Designing a minibinder against 26S proteasome non-ATPase regulatory subunit 13

Target sequence: MKDVPGFLQQSQSSGPGQASVWHRLEELYTKKLWHQLTLQVLDFVQDPCFAQGDGLIKLYENFISEFEHRVNPLSLVEIILHVVRQMTDPSVALTFLEKTREKVKSSDEAVILCKTAIGALKLNIGDLQITKETIEDVEEMLRNLPGVTSVHSRFYDLSSKYYQTIGNHASYYKDALRFLGCVDIKDLPVSEQQERAFTLGLAGLLGEGVFNFGELLMHPVLESLRSTDRQWLIDTLYAFNSGDVDRFQTLKTAWGHQPDLAANETQLLRKIQLLCLMEVSRATFFTPPPSHHPPPPTPTPPPLPPLKLKCSQHS

Starting binder, 68 residues: PPLSLLSFLFSFFGSPIYIKLFLREDYAEYRRFRAASRGSSRSSDYYYRYFGDDPDDPYFRMELDARR

Predicted complex (target, then binder):
């Protein structure tokens, strides 16, 4: 049994900048207002005073652990992921998440989130086989949920990073777009928008079987590149979408400096030539021209079924 | 581990976007509960247990003209 009143009193005294928050936590705990206490803790774990050190680990060990059985299981896991951020030893973090998964076994969403977080740690360690098995297991569990929830965004963040790590550009493209369908991009820092847009654009160009760029070209995240030295990627994606081989070759002064594209020039040329043929065939089918007509920018075949993820309904 | 994996871990475990998404879902569930509760006393007990009766509760709607 932890001395919760003593811990809260000591914490309030030693952290004057957060004294009102510590007082509010004590009030909510004493009144047994568990949901309101949970909301306050969810906000508090994001406080900059926890950016370094082990303050969140101490908060869990001396306070949260005493009422965690009263916390909504998914809320508990969200709190615990912030605690895990402060754990420097991956073995300690993994053991802690496994124990948490057992505690929240009654909630499918909480178990999914725990497994996804374990997968993220295994990916960082470099255990690609365990990460793959975790992704496959969680994907099956997600299919059994009645709809799209907040845990889908966490999963697609992991799965897209896994596919990026192993070099599977097509699967990265698919799952990274699914992630963006789960979030409001305005909640992402501009630097993160830029990096995700860049990696997504490269994956679209390099992805085997990725011929439809409409979803990415219309996505607001791509606009984050327009003010940067990466503008050429937007131009290159438009050239690909229209099958404009001459424009693509003109842009080589830019995309040729990108190592992944430079190393795959033959593949890229073959792919845009296929896209060019698809544009010519479509134009000829509807209105045969009497003279030479380069393929216009036209829609590619209908995309895969829409990524209708309910996460964006709540932003 | 590569820098991209370290950046991923920091974002995955600490980004405020995930708590924002969770809280939007939690608020949506609260709103669905309020719409379906039909004002029964049993619905009030469920509300108190999960959402509390604190007037500063961010999910609680205020009847402001009743306070004036």
């Amino acid at each position: 049994m932890k001395d919760v009143p003593g811990f809260l009193q000591q914490s309030q005294s030693s952290g004057p900048g957060q004294a009102s928050v510590w007082h509010r936590l004590e009030e909510l705990y004493t009144k047994k207002l568990w949901h309101q206490l949970t909301l306050q803790v969810l906000d508090f774990v994001q406080d900059p005073c926890f950016a370094q050190g082990d303050g969140l680990i101490k908060l869990y060990e001396n306070f949260i652990s005493e009422f965690e059985h009263r916390v909504n299981p998914l809320s508990l896991v969200e709190i615990i992921l912030h605690v895990v951020r402060q754990m420097t030893d991956p073995s300690v973090a993994l053991t802690f998440l496994e124990k948490t998964r057992e505690k929240v076994k009654s909630s499918d969403e909480a178990v999914i989130l725990c497994k996804t977080a374990i997968g993220a740690l295994k990916l960082n360690i470099g255990d690609l086989q365990i990460t793959k098995e975790t992704i496959e297991d969680v994907e099956e569990m997600l299919r059994n949920l009645p709809g799209v929830t907040s845990v889908h965004s966490r999963f697609y963040d992991l799965s897209s990073k896994y596919y990026q790590t192993i070099g599977n550009h097509a699967s990265y493209y698919k799952d990274a777009l699914r992630f963006l369908g789960c979030v409001d991009i305005k909640d992402l820092p501009v630097s993160e928008q830029q990096e995700r847009a860049f990696t997504l654009g490269l994956a679209g160009l390099l992805g085997e079987g990725v011929f439809n760029f409409g979803e990415l070209l219309m996505h607001p995240v791509l606009e984050s590149l327009r003010s940067t030295d990466r503008q050429w990627l937007i131009d290159t994606l438009y050239a690909f979408n229209s099958g404009d081989v001459d424009r693509f070759q003109t842009l080589k002064t830019a995309w040729g400096h990108q190592p992944d594209l430079a190393a795959n020039e033959t593949q890229l040329l073959r792919k845009i030539q296929l896209l060019c043929l698809m544009e010519v065939s479509r134009a000829t089918f509807f209105t045969p021209p009497p003279s030479h007509h380069p393929p216009p920018p036209t829609p590619t075949p209908p995309p895969l079924p829409p990524l209708k993820l309910k996460c964006s309904q709540h932003s | 581990p590569p820098l991209s994996l370290l950046s991923f871990l920091f974002s995955f475990f600490g980004s405020p976007i995930y708590i924002k998404l969770f809280l939007r879902e939690d608020y949506a569930e609260y709103r669905r509960f309020r719409a379906a509760s039909r004002g029964s006393s049993r619905s009030s007990d469920y509300y108190y247990r999960y959402f509390g009766d604190d007037p500063d509760d961010p999910y609680f709607r205020m009847e402001l003209d009743a306070r004036r």

Every structure and binding outcome described here is a computational prediction, not a measurement.

In round one, can I order the binder swaps Y18L and D54Y without worrying about losing binding? Prediction: No, binding likely drops sharply. Binder Y18, in helix 2, rests against target S153, R154, D157 and F179 and hydrogen-bonds to D157, which leucine's side chain cannot do. Binder D54, in a loop, only grazes target Q36. The variant has no reliable placement, so Y18L is a suspect rather than a proven cause. The starting design stays.

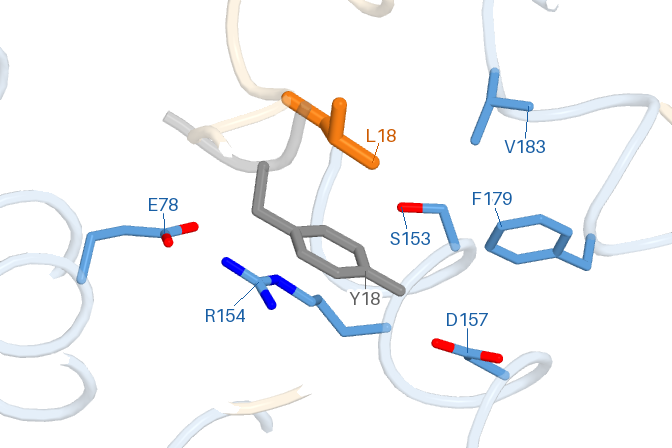
Y18L near target S153, R154, D157 and F179, with the old side chain gray, the new one orange and target residues blue. Each close-up shows one of several predicted models, with close polar atoms joined by dashes; some don't hold up in repeat predictions, and the text doesn't count them.

Is round two's variant, F13L with Y18M, expected to strengthen or weaken binding? Prediction: It weakens it greatly. Binder F13, in helix 1, fills a mostly hydrophobic patch made of target L81, V84, R85, A117 and L121. Leucine is smaller, and methionine lacks the ring and hydroxyl of Y18. No convincing complex emerges, either swap could be responsible, and both are dropped.

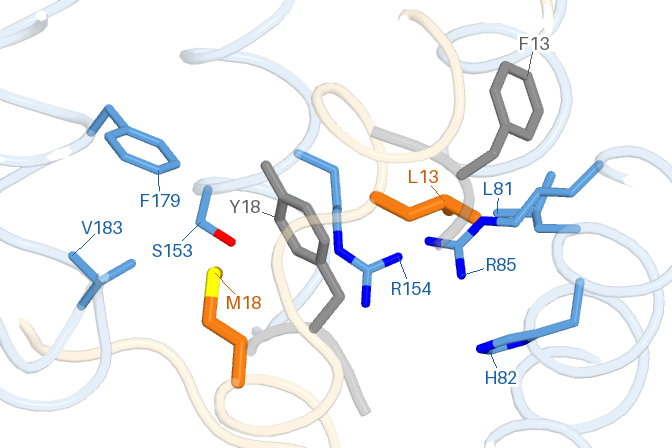
F13L and Y18M with target L81, H82, R85, S153, R154 and F179.

Do L23F and Y59H give tighter, looser or the same binding in round three? Prediction: Looser. In binder helix 2, F23 presses on target L39 and L42, which leucine only brushed. In helix 4, H59 lies against target K31 and L33, whereas tyrosine lay against H35. Leaving H35 may cost more than the extra hydrophobic contact earns, though the swaps cannot be separated. Neither is kept.

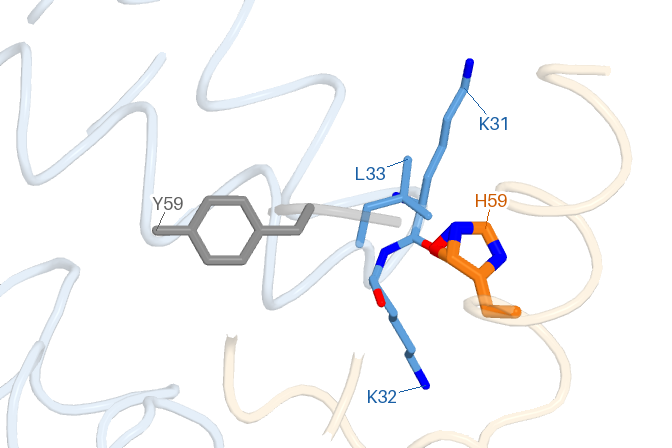
Y59H near target K31, K32 and L33, with the old binder laid onto the new pose.

Is binding impaired by P16H in round four? Prediction: Yes, it is impaired. Binder P16, in helix 2, hardly reaches target Q46, while histidine sits against it. That added contact does not explain the loss; perhaps proline's rigid backbone helps shape the start of the helix. Proline stays.

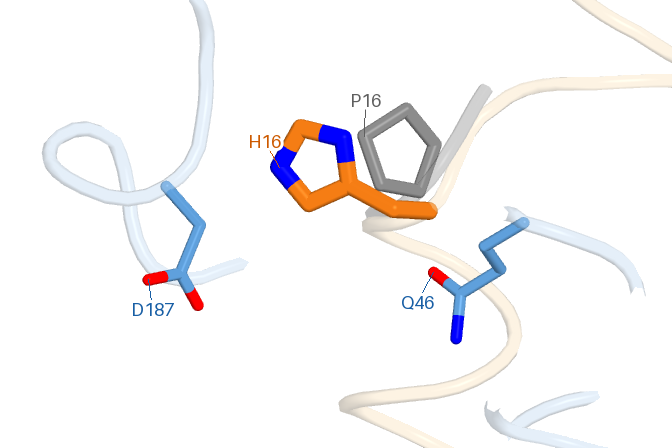
P16H with target Q46 and D187.

Does round five's pair, E25M and F51H, improve, impair or maintain binding? Prediction: It likely maintains it. Methionine in binder helix 2 settles against target T149 and S150, which glutamate only skimmed. In helix 3, F51 lay on target H35 with a backbone hydrogen bond to Q36, but histidine merely grazes H35 and N72. Binder L21 also moves from target V183 to S150. Gains and losses may cancel, and the starting design remains the best design so far.

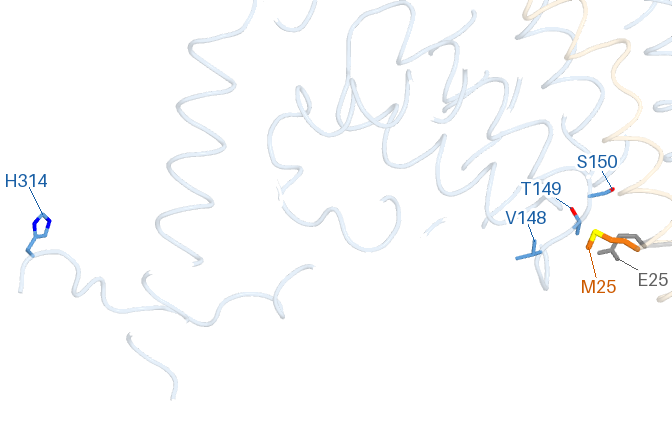
E25M with target V148, T149, S150 and H314.

How would L23F and R24Y change the binder's engagement with the target in round six? Prediction: They weaken it severely. Tyrosine cannot reproduce the salt bridge from binder R24, in helix 2, to target D187. L23F adds bulk beside target L39 and L42 and has now appeared in two weaker variants. With no trustworthy pose to inspect, the cause stays open, and both swaps are discarded.

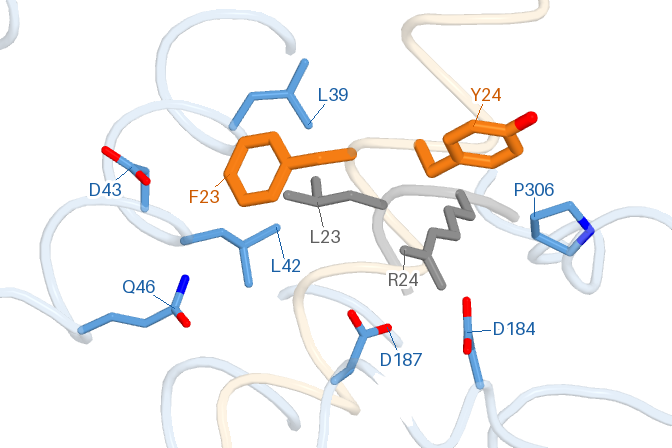
L23F and R24Y with target L39, L42, D43, Q46, D184 and D187.

Can I order round seven's L9W and R32Q without risking binding? Prediction: Yes, binding should hold steady. Binder L9, in helix 1, touches target A120 and N124, and the larger tryptophan reaches V84, L121 and N124. Nearby, binder F13 trades target L121 for A120. Binder position 32 has no lasting target contact either way. The patch seems to have room for a bigger hydrophobic group, but with no gain the swaps are left behind.

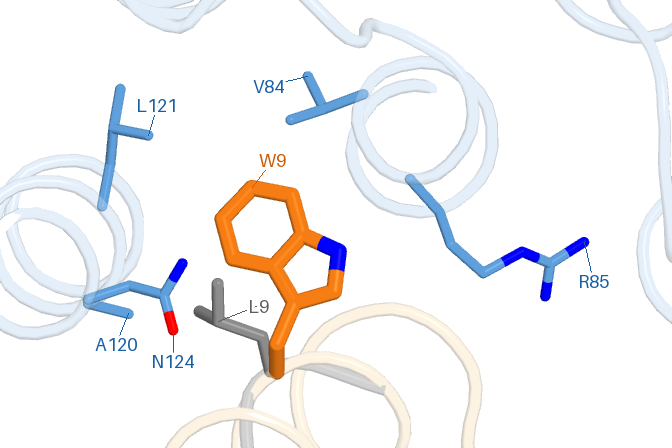
L9W with target V84, R85, A120, L121 and N124.

Should F8D with D54N strengthen or weaken binding in round eight? Prediction: It weakens it greatly. Binder F8, in helix 1, nestles among target A120, D157, L158 and K161, whereas aspartate scarcely reaches K161. The binder shifts, and its P1 and L5 lose their hold on target N124, L123 and K161. Binder N54 now meets target L33, and binder D26 hydrogen-bonds to target H35. Replacing a hydrophobic ring with a negative charge near target D157 is the likelier cause. Neither swap is kept.

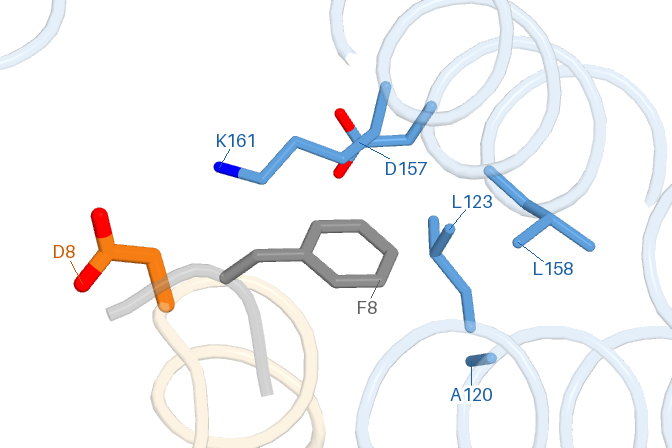
F8D with target A120, L123, D157, L158 and K161.

What is the verdict on Y18E with F51H in round nine? Prediction: Much looser. No dependable pose is found. Glutamate removes the ring at binder position 18 and would put a negative charge beside target D157. F51H was tolerated alongside E25M, so suspicion falls mainly on Y18E. The starting design stays.

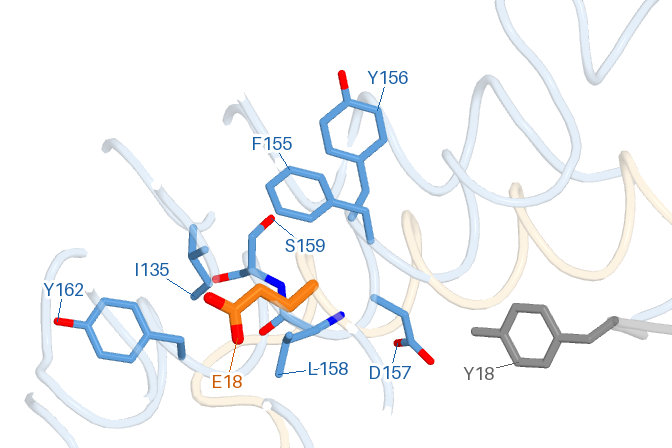
Y18E with target I135, F155, Y156, D157, L158, S159 and Y162, the variant laid onto the earlier design's pose.

Do P1E and Y18H impair binding in round ten? Prediction: Yes, severely. Glutamate at the binder's tip gives up proline's contact with target N124. Binder H18 still lies against target S153, R154 and D157 and hydrogen-bonds to S153 and D157, but no longer reaches F179. Hydrogen bonding alone may therefore be insufficient here, although Y18 has never been swapped by itself. Both swaps are dropped.

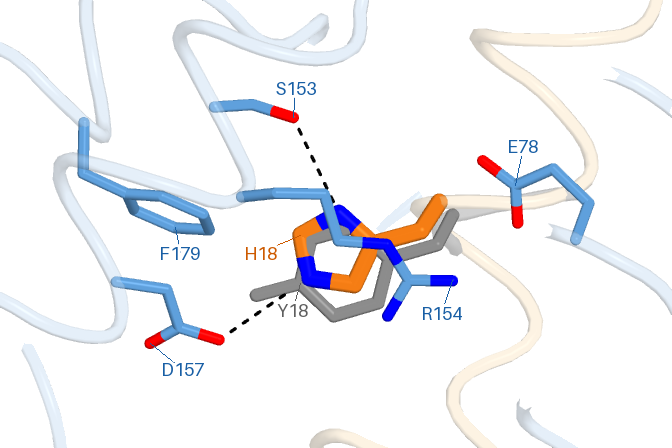
Y18H with target E78, S153, R154, D157 and F179.

Would L9E and E25K improve, impair or maintain binding in round eleven? Prediction: They likely impair it badly. L9E brings a charge to the patch around target A120, where leucine and tryptophan both fit, and burying a charge is costly. E25K reverses the binder's charge near target T149 and S150. The model cannot place the variant with confidence or apportion the blame, and neither swap is kept.

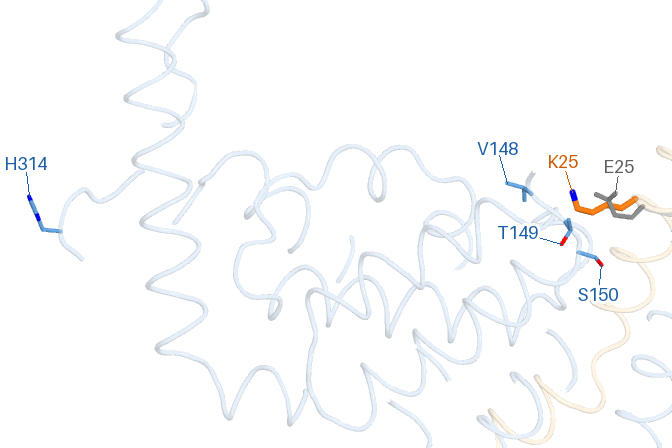
E25K with target V148, T149, S150 and H314.

How do F10E and F22V change engagement in round twelve? Prediction: They strengthen it. Binder position 10, in helix 1, has no lasting target contact before or after. In helix 2, F22 touched target L42, L74, S75 and E78, while valine keeps only S75 and E78. Binder I19 gains target E78, binder L21 moves from target V183 to S150, and binder D26 hydrogen-bonds to target H35. Binder P1 lets go of target N124, and the salt bridge from binder R24 to target D187 disappears. The smaller valine may let the helix settle differently, but neither swap can be credited alone. This becomes the best design so far, and both swaps carry forward.

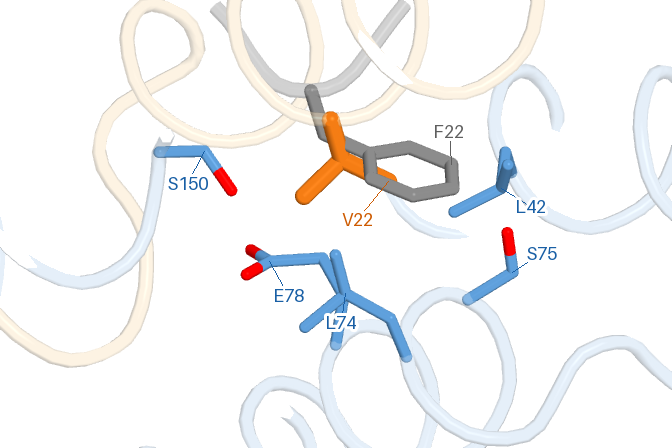
F22V with target L42, L74, S75, E78 and S150.

Can I add P58D in round thirteen without losing binding? Prediction: Yes, binding should stay about level. In binder helix 4, proline rests on target Q36 and L39, whereas aspartate forms a salt bridge with the target's R24. The binder's own R24 regains target D187, and binder M62 meets target L39. However, binder E29 and Y46 lose hydrogen bonds to target N72, and binder Y50 leaves target T38. The exchange looks even, and P58D is not adopted.

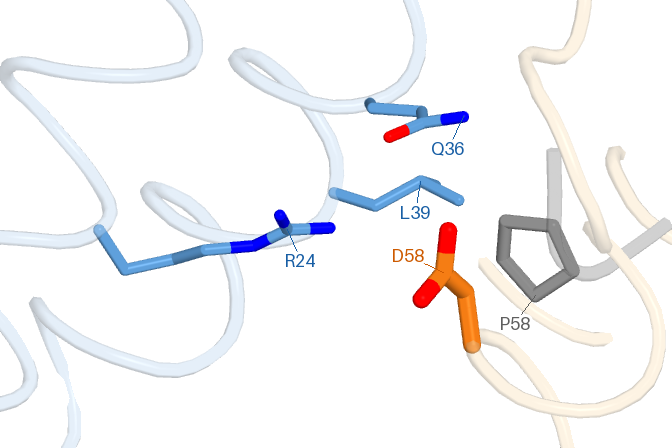
P58D with target R24, Q36 and L39.

Is round fourteen's variant, G14F with L23P, expected to strengthen or weaken binding? Prediction: It weakens it greatly. Binder G14, at the end of helix 1, lies just within reach of target H82 and R85, where a ring may not fit. Proline could disrupt binder helix 2 beside target L39 and L42. Either might explain why no credible complex forms, and both are discarded.

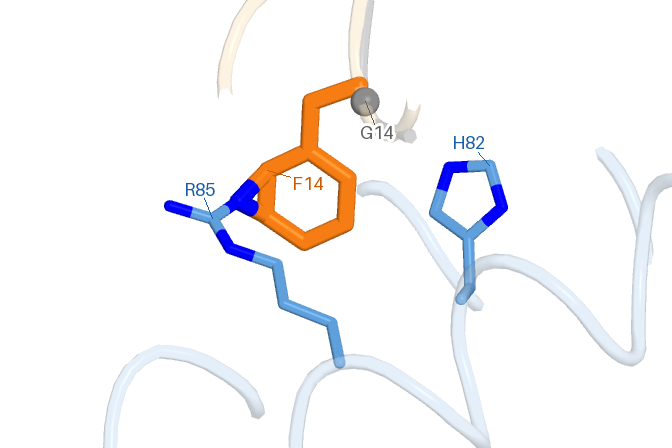
G14F with target H82 and R85.

Does Y46F make binding tighter, looser or the same in round fifteen? Prediction: Tighter. Binder Y46, in helix 3, hydrogen-bonds to the backbone of target V71 and N72. Without the hydroxyl, the ring lies against target R70, V71, N72 and P73. Binder D26 replaces binder E29 in hydrogen-bonding to target N72, and binder E25 meets target L74. Closer packing apparently outweighs both the lost hydrogen bonds and a new, potentially repulsive approach of binder R49 to target R70. The swap is kept.

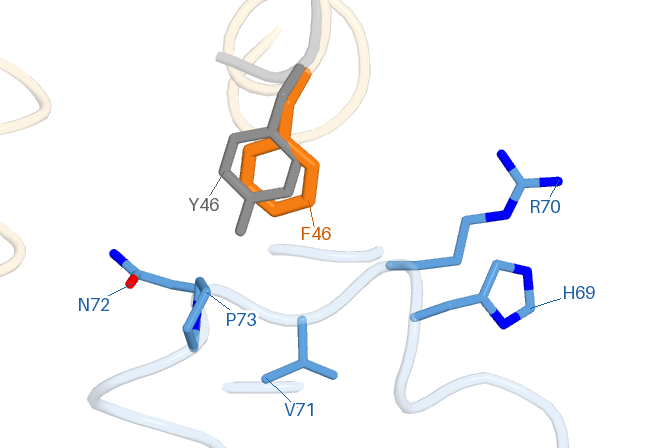
Y46F with target H69, R70, V71, N72 and P73.

The best design overall carries F10E, F22V and Y46F. It has a confidently modelled interface and is predicted to bind far better than the start.

Final binder: PPLSLLSFLESFFGSPIYIKLVLREDYAEYRRFRAASRGSSRSSDFYYRYFGDDPDDPYFRMELDARR

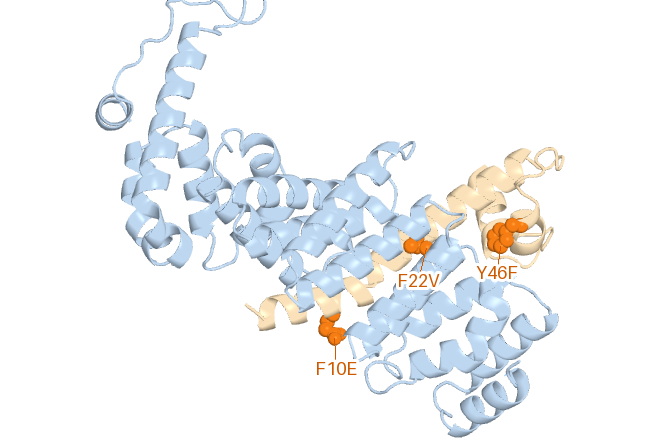
The whole final complex, with the target pale blue, the binder pale orange and side chains that differ from the start as orange spheres.

What does this target want from a binder? The predictions favor a hydrophobic face on binder helix 1, with L5, F8, F12 and F13 and leucine or tryptophan at position 9, covering the region around target A117, A120, L121 and L158. In binder helix 2, they favor keeping P16 and a tyrosine at 18 that both reaches target F179 and hydrogen-bonds to D157. Binder I17 and I19 add hydrophobic contact, and binder K20 pairs with target D187. A small side chain at binder position 22 works, at least together with F10E. Farther along, the predictions favor phenylalanine at binder position 46 against target R70 to P73, with binder Y50, F51 and Y59 around target H35.

They disfavor acidic residues at binder positions 8 and 9, replacing Y18, a ring at 14, and phenylalanine or proline at 23, although each of these was tried only alongside another swap.